Editing a minibinder against a C-type cytochrome

The target is a C-type cytochrome from Gammaproteobacteria: MKRYVFLCLMSVTVAQAGTIDSGEEPYERCALCHGLFGVSAHPKFPNLAGQNALYLTAQIEAFINGNRVNDGGQMRNIVTEISATEIEQVVAWFSAQEPAAAVEIDNSDGAKLFDEAGCAQCHVENLAEDEMVPLLHAQHKDYLAKQMRDYRDGNRLGETPDHIESLLKRWTDSEIEAVAMHLASQARSQ

The starting binder is: MEVPEEEVEEYISLGEAALREMRERGIDDERIFNRIMKMIAKLLGRTPEQIARQLEEVLEELR

Co-folded model of the target and the binder:
């Protein structure tokens, strides 16, 4: 057994570096921006608490492989420190957390736009676990507005139905803000 | 990737909020604190010692 260990000197070095922080949980590396329990203190960084696990996995992988780049570089820098094995642990941690509290201020024009656009057909509170549809309620308004603008303007690409992509291209900044404000005010149940 | 200068205060404020959350939850783990410091330093292109000085006022309030 010792003979095979010496044949893999580079592997031993990597393994030792990976175990130096043996008490470290991988989700702790996300805590600055997203909160230790997935409730972010800054509105440009999304809440992750209670988010769809398949969606979280897909987004982390999209940052890793360069398919999502609308983060200003922060997520791409962080994901170089997350191994494929650690992604599952990070996702399990945040998806299991209690969702953030909703803000108190609603926007009735945003509610109307969200409903009339048909967004609620897919973005339901209790979506099936095998769907990669993000939960939008009680998310930071500024984050939501930025994502809608980024999809509209081509700075974020992804699996968005063609009719939603076409609709976002027609929305003004004020309409996007109203929808984001509405969604941020909607509480998530357990 | 370096953070624009005007965003420096945002990352410092995030560090303050993280430390406050740790105190509110009774988390007294120096390793978690050091990871938060290292992350801020990485994002701002600074050393952990420089970040510790900028957060010193918050650390004093949390005592």
């Amino acid at each position: 057994m010792k003979r095979y260990v010496f044949l893999c000197l580079m592997s031993v070095t990597v393994a030792q570096a990976g175990t130096i922080d043996s008490g470290e949980e991988p989700y702790e590396r996300c805590a600055l921006c997203h909160g230790l329990f997935g409730v972010s203190a800054h509105p440009k960084f999304p809440n992750l608490a209670g988010q769809n696990a398949l969606y979280l996995t897909a987004q982390i992988e999209a940052f890793i492989n360069g398919n999502r780049v609308n983060d200003g570089g922060q997520m791409r820098n962080i994901v170089t420190e997350i191994s494929a094995t650690e992604i599952e642990q990070v996702v399990a941690w945040f998806s299991a957390q209690e969702p953030a509290a909703a803000v108190e201020i609603d926007n009735s024009d945003g509610a109307k736009l969200f409903d009339e656009a048909g967004c609620a057909q897919c973005h339901v509170e209790n979506l099936a676990e095998d769907e990669m549809v993000p939960l939008l309620h009680a998310q930071h308004k500024d984050y939501l507005a930025k994502q809608m603008r980024d999809y509209r303007d081509g700075n974020r690409l992804g699996e968005t139905p063609d009719h939603i992509e076409s609709l976002l291209k027609r929305w003004t900044d004020s309409e996007i803000e109203a929808v984001a404000m509405h969604l941020a005010s909607q509480a998530r149940s357990q | 990737m370096e953070v624009p200068e005007e965003e420096v205060e945002e990352y410092i404020s995030l560090g303050e909020a993280a430390l406050r959350e740790m105190r509110e939850r009774g988390i007294d783990d120096e390793r978690i604190f050091n990871r938060i410091m290292k992350m801020i330093a990485k994002l701002l292109g600074r050393t952990p010692e420089q970040i510790a000085r900028q957060l010193e006022e918050v650390l004093e309030e949390l005592r």

None of these binders has been made or tested, so every structure and binding effect here is a prediction.

Q: True or false: editing the binder from R to S at position 25 and I to L at position 27 strengthens predicted binding.

A: False; predicted binding is essentially unchanged, and the starting design stays. Both original side chains rest on target F37. In a shifted pose, S25 only grazes it and L27 moves to target L36, perhaps trading one hydrophobic contact for another.

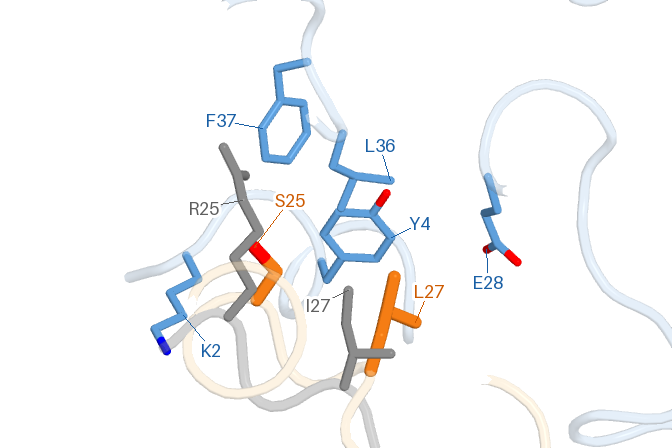
The edits at 25 and 27 near target L36 and F37, with old side chains gray, new ones orange and target residues blue. The close-ups each come from a single predicted structure, whose polar contacts are dashed; the text counts only contacts that most of the models share.

Q: Say whether L to R at position 14, with K to T at position 42, hurts or helps predicted binding.

A: It hurts badly, leaving no reliable modelled pose. Binder L14 sits against target L32, H42 and F45, a largely nonpolar spot that probably suits a charge poorly. Binder K42 has a salt bridge with target E81 that threonine cannot make, so either edit could be responsible.

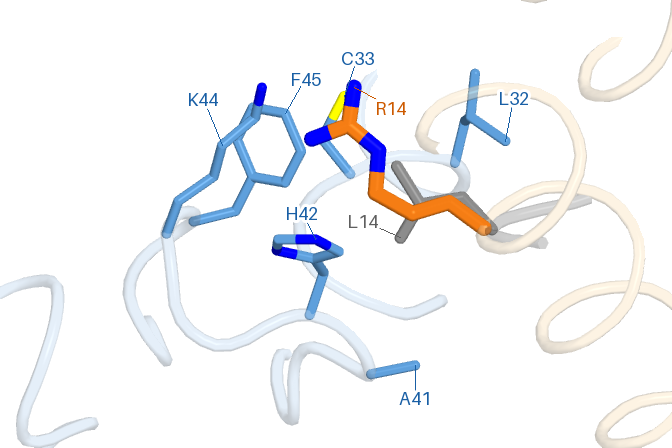
L to R at 14, laid onto the earlier pose near target L32, H42 and F45.

Q: Are M to I at position 1, E to A at 10, Y to S at 11 and K to Y at 42 bad news for predicted binding?

A: Yes, it suffers severely, again with no dependable pose. The edits remove the side chains linking binder E10 to target K44, Y11 to target F45 and Q74, and K42 to target E81. Those losses may add up.

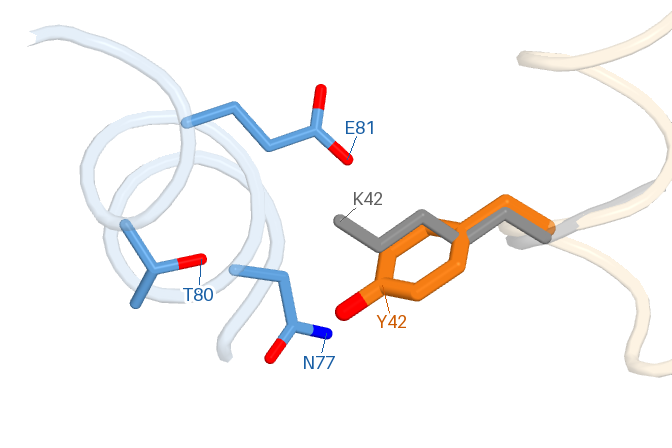
K to Y at 42, laid onto the earlier pose near target N77 and E81.

Q: True or false: M to P at position 1 strengthens predicted binding.

A: False; the prediction is about level, and the edit is left behind. The pose shifts, but neither residue has a lasting contact with the target.

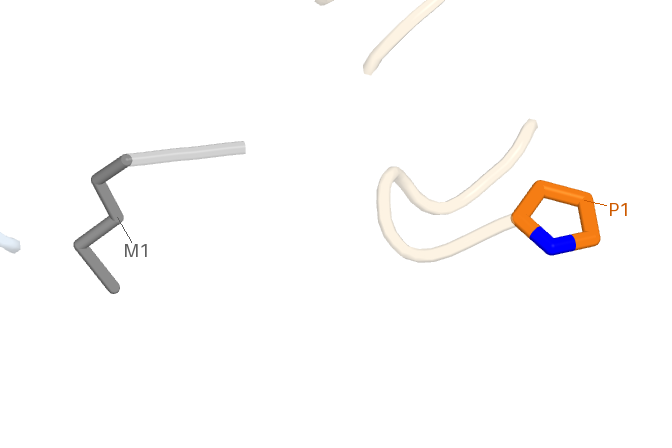
M to P at 1, with no target residue close enough to draw.

Q: Does A to L at position 18 hurt or help predicted binding?

A: It helps in the model, giving a new best design so far. Alanine in the binder's first helix makes no stable contact, while leucine reaches target A31. Filling that gap with a nonpolar side chain seems to outweigh packing lost at target G23 and I78.

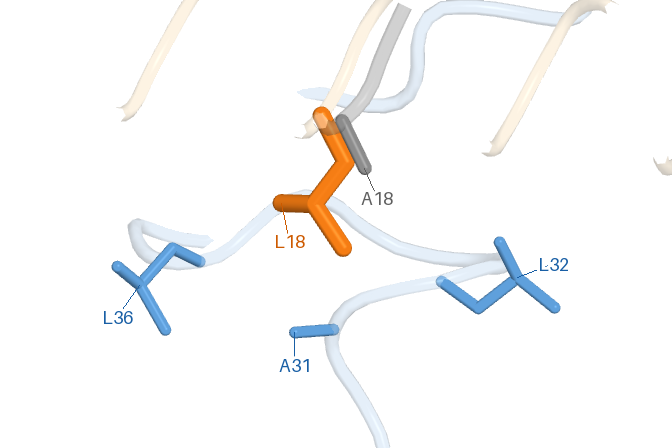
A to L at 18 beside target A31, L32 and L36.

Q: Are E to N at position 7, L to R at 18, R to M at 25 and K to Y at 42 bad news for predicted binding?

A: Yes, very bad: no convincing pose is predicted. The round puts a charge where binder L18 meets target A31, and removes the charges that pair binder E7 with target K44 and K42 with target E81. The blame cannot be divided.

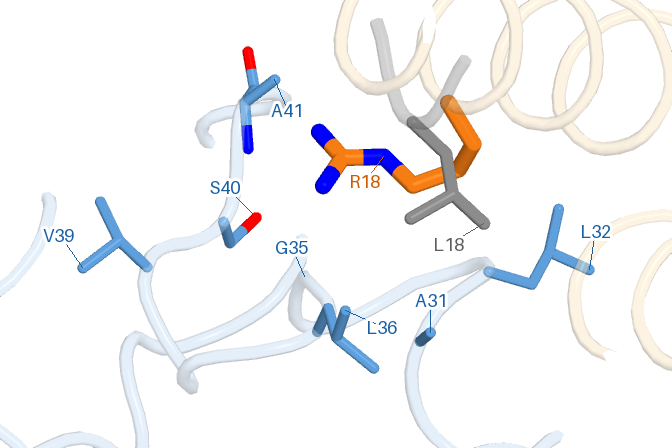
L to R at 18 near target A31, L32 and L36.

Q: True or false: L to Y at position 14, L to F at 18, E to A at 21 and I to L at 40 strengthen predicted binding.

A: False; predicted binding weakens. Binder F18 and L40 keep their partners, but Y14 loses target L32 and A21 cannot hydrogen bond to the backbone of target L36. The larger rings may also contribute to the shift in pose.

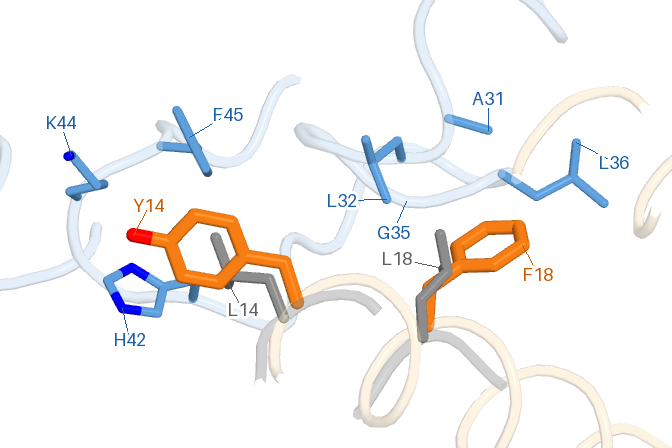
The edits at 14 and 18 near target A31, H42 and F45.

Q: Say whether K to R at position 38, L to R at 43 and L to P at 44 hurt or help predicted binding.

A: They hurt in the model. Binder R38 gains target V12, R43 only brushes target I78, and position 44 stays out of contact. Proline may disturb the second helix, and the shifted pose loses binder E7's salt bridge to target K44.

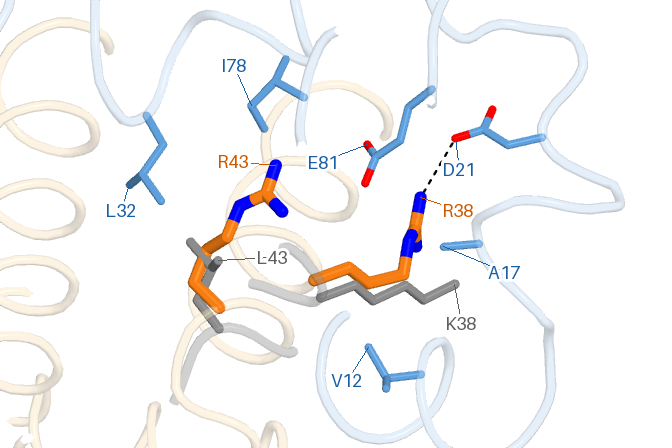
The edits at 38 and 43 near target V12, I78 and E81.

Q: Are S to F at position 13 and L to R at 43 bad news for predicted binding?

A: No, predicted binding rises, and both edits are kept. Binder F13 lies against target A41 and H42, where serine had no lasting contact, while R43 just skims target N77. The ring is the likelier contributor, though it is not tested alone.

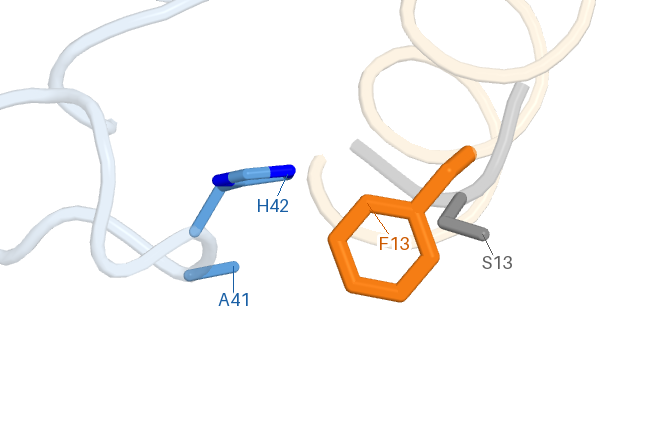
S to F at 13 beside target A41 and H42.

Q: True or false: R to D at position 31 strengthens predicted binding.

A: False; predicted binding drops. Binder R31 leans on target G23, and the shorter aspartate loses that contact. Its negative charge is probably also unwelcome near target E24.

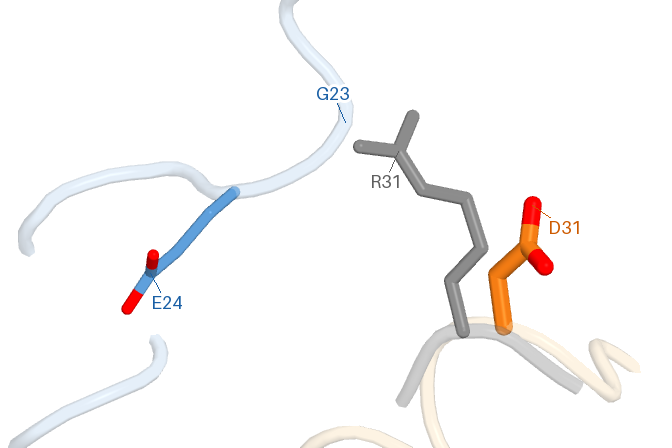
R to D at 31 near target G23 and E24.

Q: Do G to L at position 15, M to R at 39, L to M at 44 and L to A at 59 hurt or help predicted binding?

A: They help in the model, and all are carried forward. Binder L15 settles on target L32, which glycine hardly reached. R39 adds salt bridges to target E24 and E81, despite the positive target R29 nearby. Either gain could matter, while positions 44 and 59 make no lasting contact.

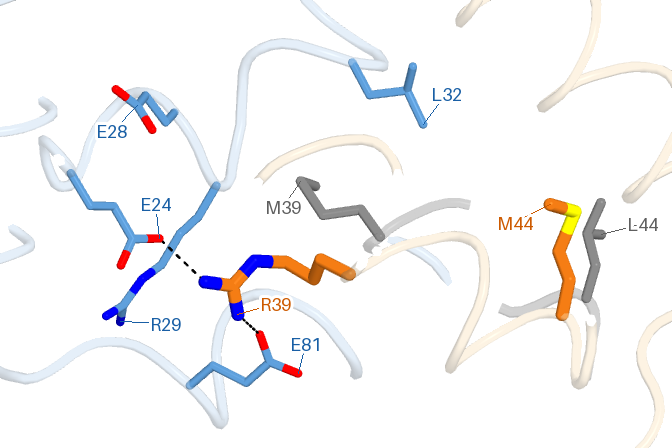
The edits at 39 and 44, with target E24, R29 and E81.

Q: Are F to R at position 13, R to K at 35 and I to M at 36 bad news for predicted binding?

A: Yes, predicted binding falls steeply. Binder M36 still meets target L32, but R13 loses the ring's contact with target H42, and K35 lacks arginine's salt bridge to target E28. Keeping the charge at 35 does not preserve the pairing here.

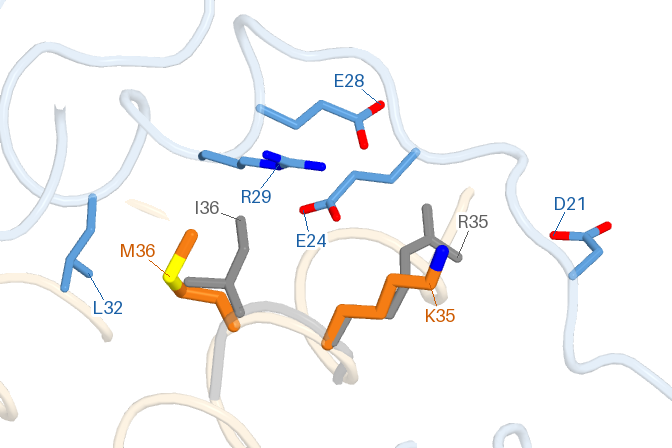
The edits at 35 and 36 near target E24, E28 and L32.

Q: True or false: E to F at position 10, R to W at 25 and R to L at 43 strengthen predicted binding.

A: False; binding is predicted to weaken. Binder F10 covers target H42 and F45, and W25 covers target L36 and F37. That packing apparently fails to repay the losses, which include E10's salt bridge to target K44, its hydrogen bond to target Q74, and R43's contact with target N77.

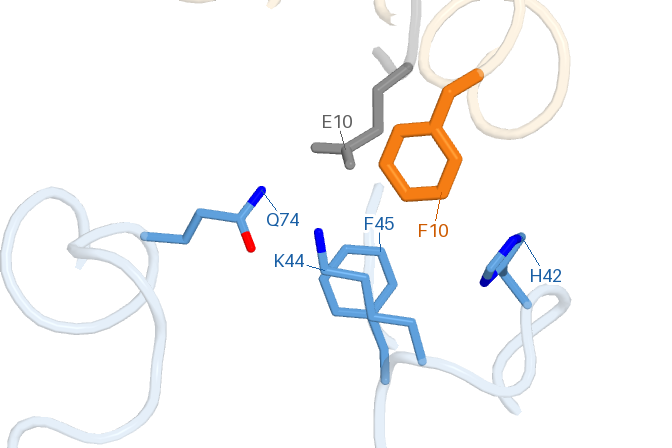
E to F at 10 among target H42, K44, F45 and Q74.

Q: Say whether R to Y at position 35 hurts or helps predicted binding.

A: It hurts in the model. Tyrosine lies against target E24 and E28 but cannot form arginine's salt bridge with the latter, and binder R39 loses its bridge to target E24 too. This acidic patch seems to need more than packing.

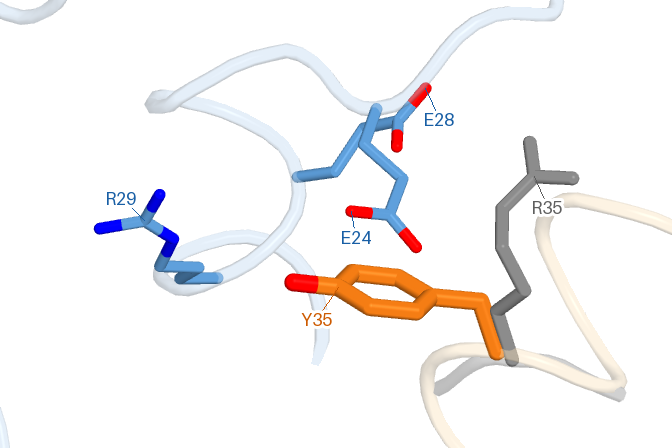
R to Y at 35 beside target E24 and E28.

Q: Are R to W at position 25 and R to K at 39 bad news for predicted binding?

A: Yes, it suffers. Binder W25 keeps the contact with target F37, while K39 holds target E24 but loses target E81. Arginine's broader charged tip may be better at spanning the acids, though the tryptophan could share the blame.

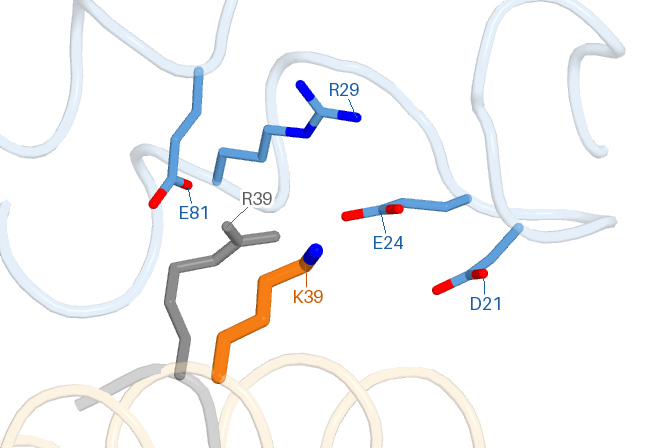
R to K at 39 near target E24, R29 and E81.

Q: True or false: V to I at position 8, F to L at 33 and I to Q at 40 strengthen predicted binding.

A: True, predicted binding improves, and this becomes the best design so far. Binder I8 stays out of contact, Q40 keeps target L32, and L33 reaches target V12 where phenylalanine had no stable partner. The shifted pose also brings binder L15 onto target L9 and E16 onto target V5, so a wider interface may explain the gain.

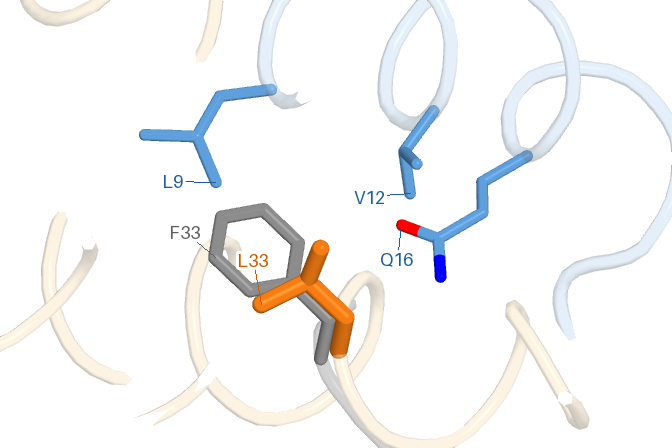
F to L at 33 near target L9, V12 and Q16.

Q: Do E to Q at position 10, L to W at 14, R to Y at 25 and R to Q at 35 hurt or help predicted binding?

A: They hurt greatly, and the modelled binder takes a different pose. The glutamines give up salt bridges to target K44, D21 and E28, and W14 leaves target L32 and F45 for H42. Binder Y25 adds packing on target L36 and W93, apparently too little to compensate.

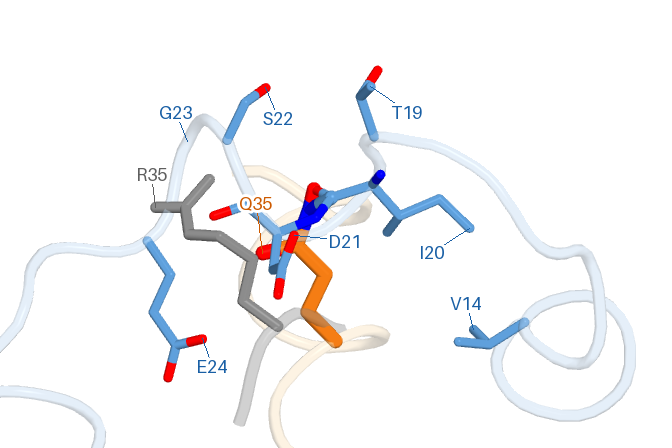
R to Q at 35 near target D21, G23 and E24.

Q: Are F to T at position 13 and Q to P at 40 bad news for predicted binding?

A: Yes, predicted binding drops sharply. Binder T13 loses target A41 and H42. P40 still touches target L32, but proline may distort the second helix.

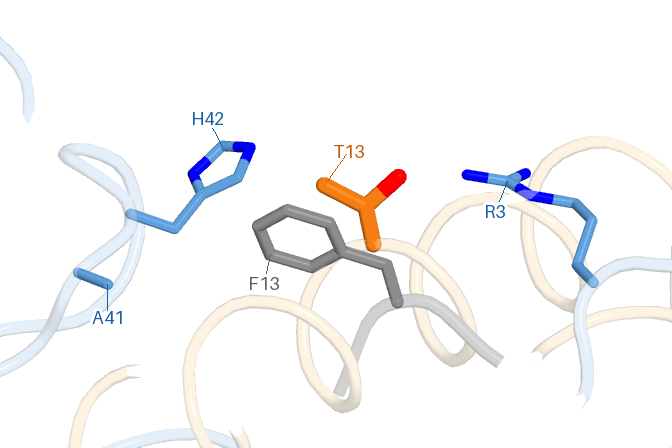
F to T at 13 near target A41 and H42.

The best design overall comes from round 16 and also carries the edits of rounds 5, 9 and 11. It is predicted to bind far better than the start, with a confidently modelled interface: MEVPEEEIEEYIFLLEALLREMRERGIDDERILNRIMKRQAKRMGRTPEQIARQLEEVAEELR

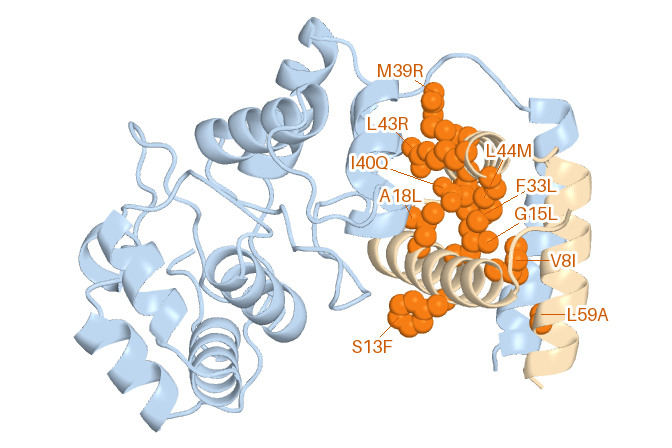
The final complex, with the target pale blue, the binder pale orange and the changed side chains as orange spheres.

Against this target, the predictions favor hydrophobic packing flanked by matched charges. Binder L14, L15 and I36 gather on target L32, F13 covers target A41 and H42, and L18 ends up on target L36. Binder L15, L19 and L33 extend the packing to target L9 and V12.

They also favor arginines at binder positions 31, 35, 39 and 43, facing the acidic target residues D21, E24, E28 and E81. Glutamate suits position 10, opposite target K44, and position 21, which hydrogen bonds to the backbone of target L36 and F37.

The clearest things to avoid, each predicted to weaken binding alone, are aspartate at 31 and tyrosine at 35. Evidence from combined edits also argues against charge at 14 or 18, large rings at 14, losing the ring at 13, replacing K42, lysine at 35 or 39, and proline in the second helix.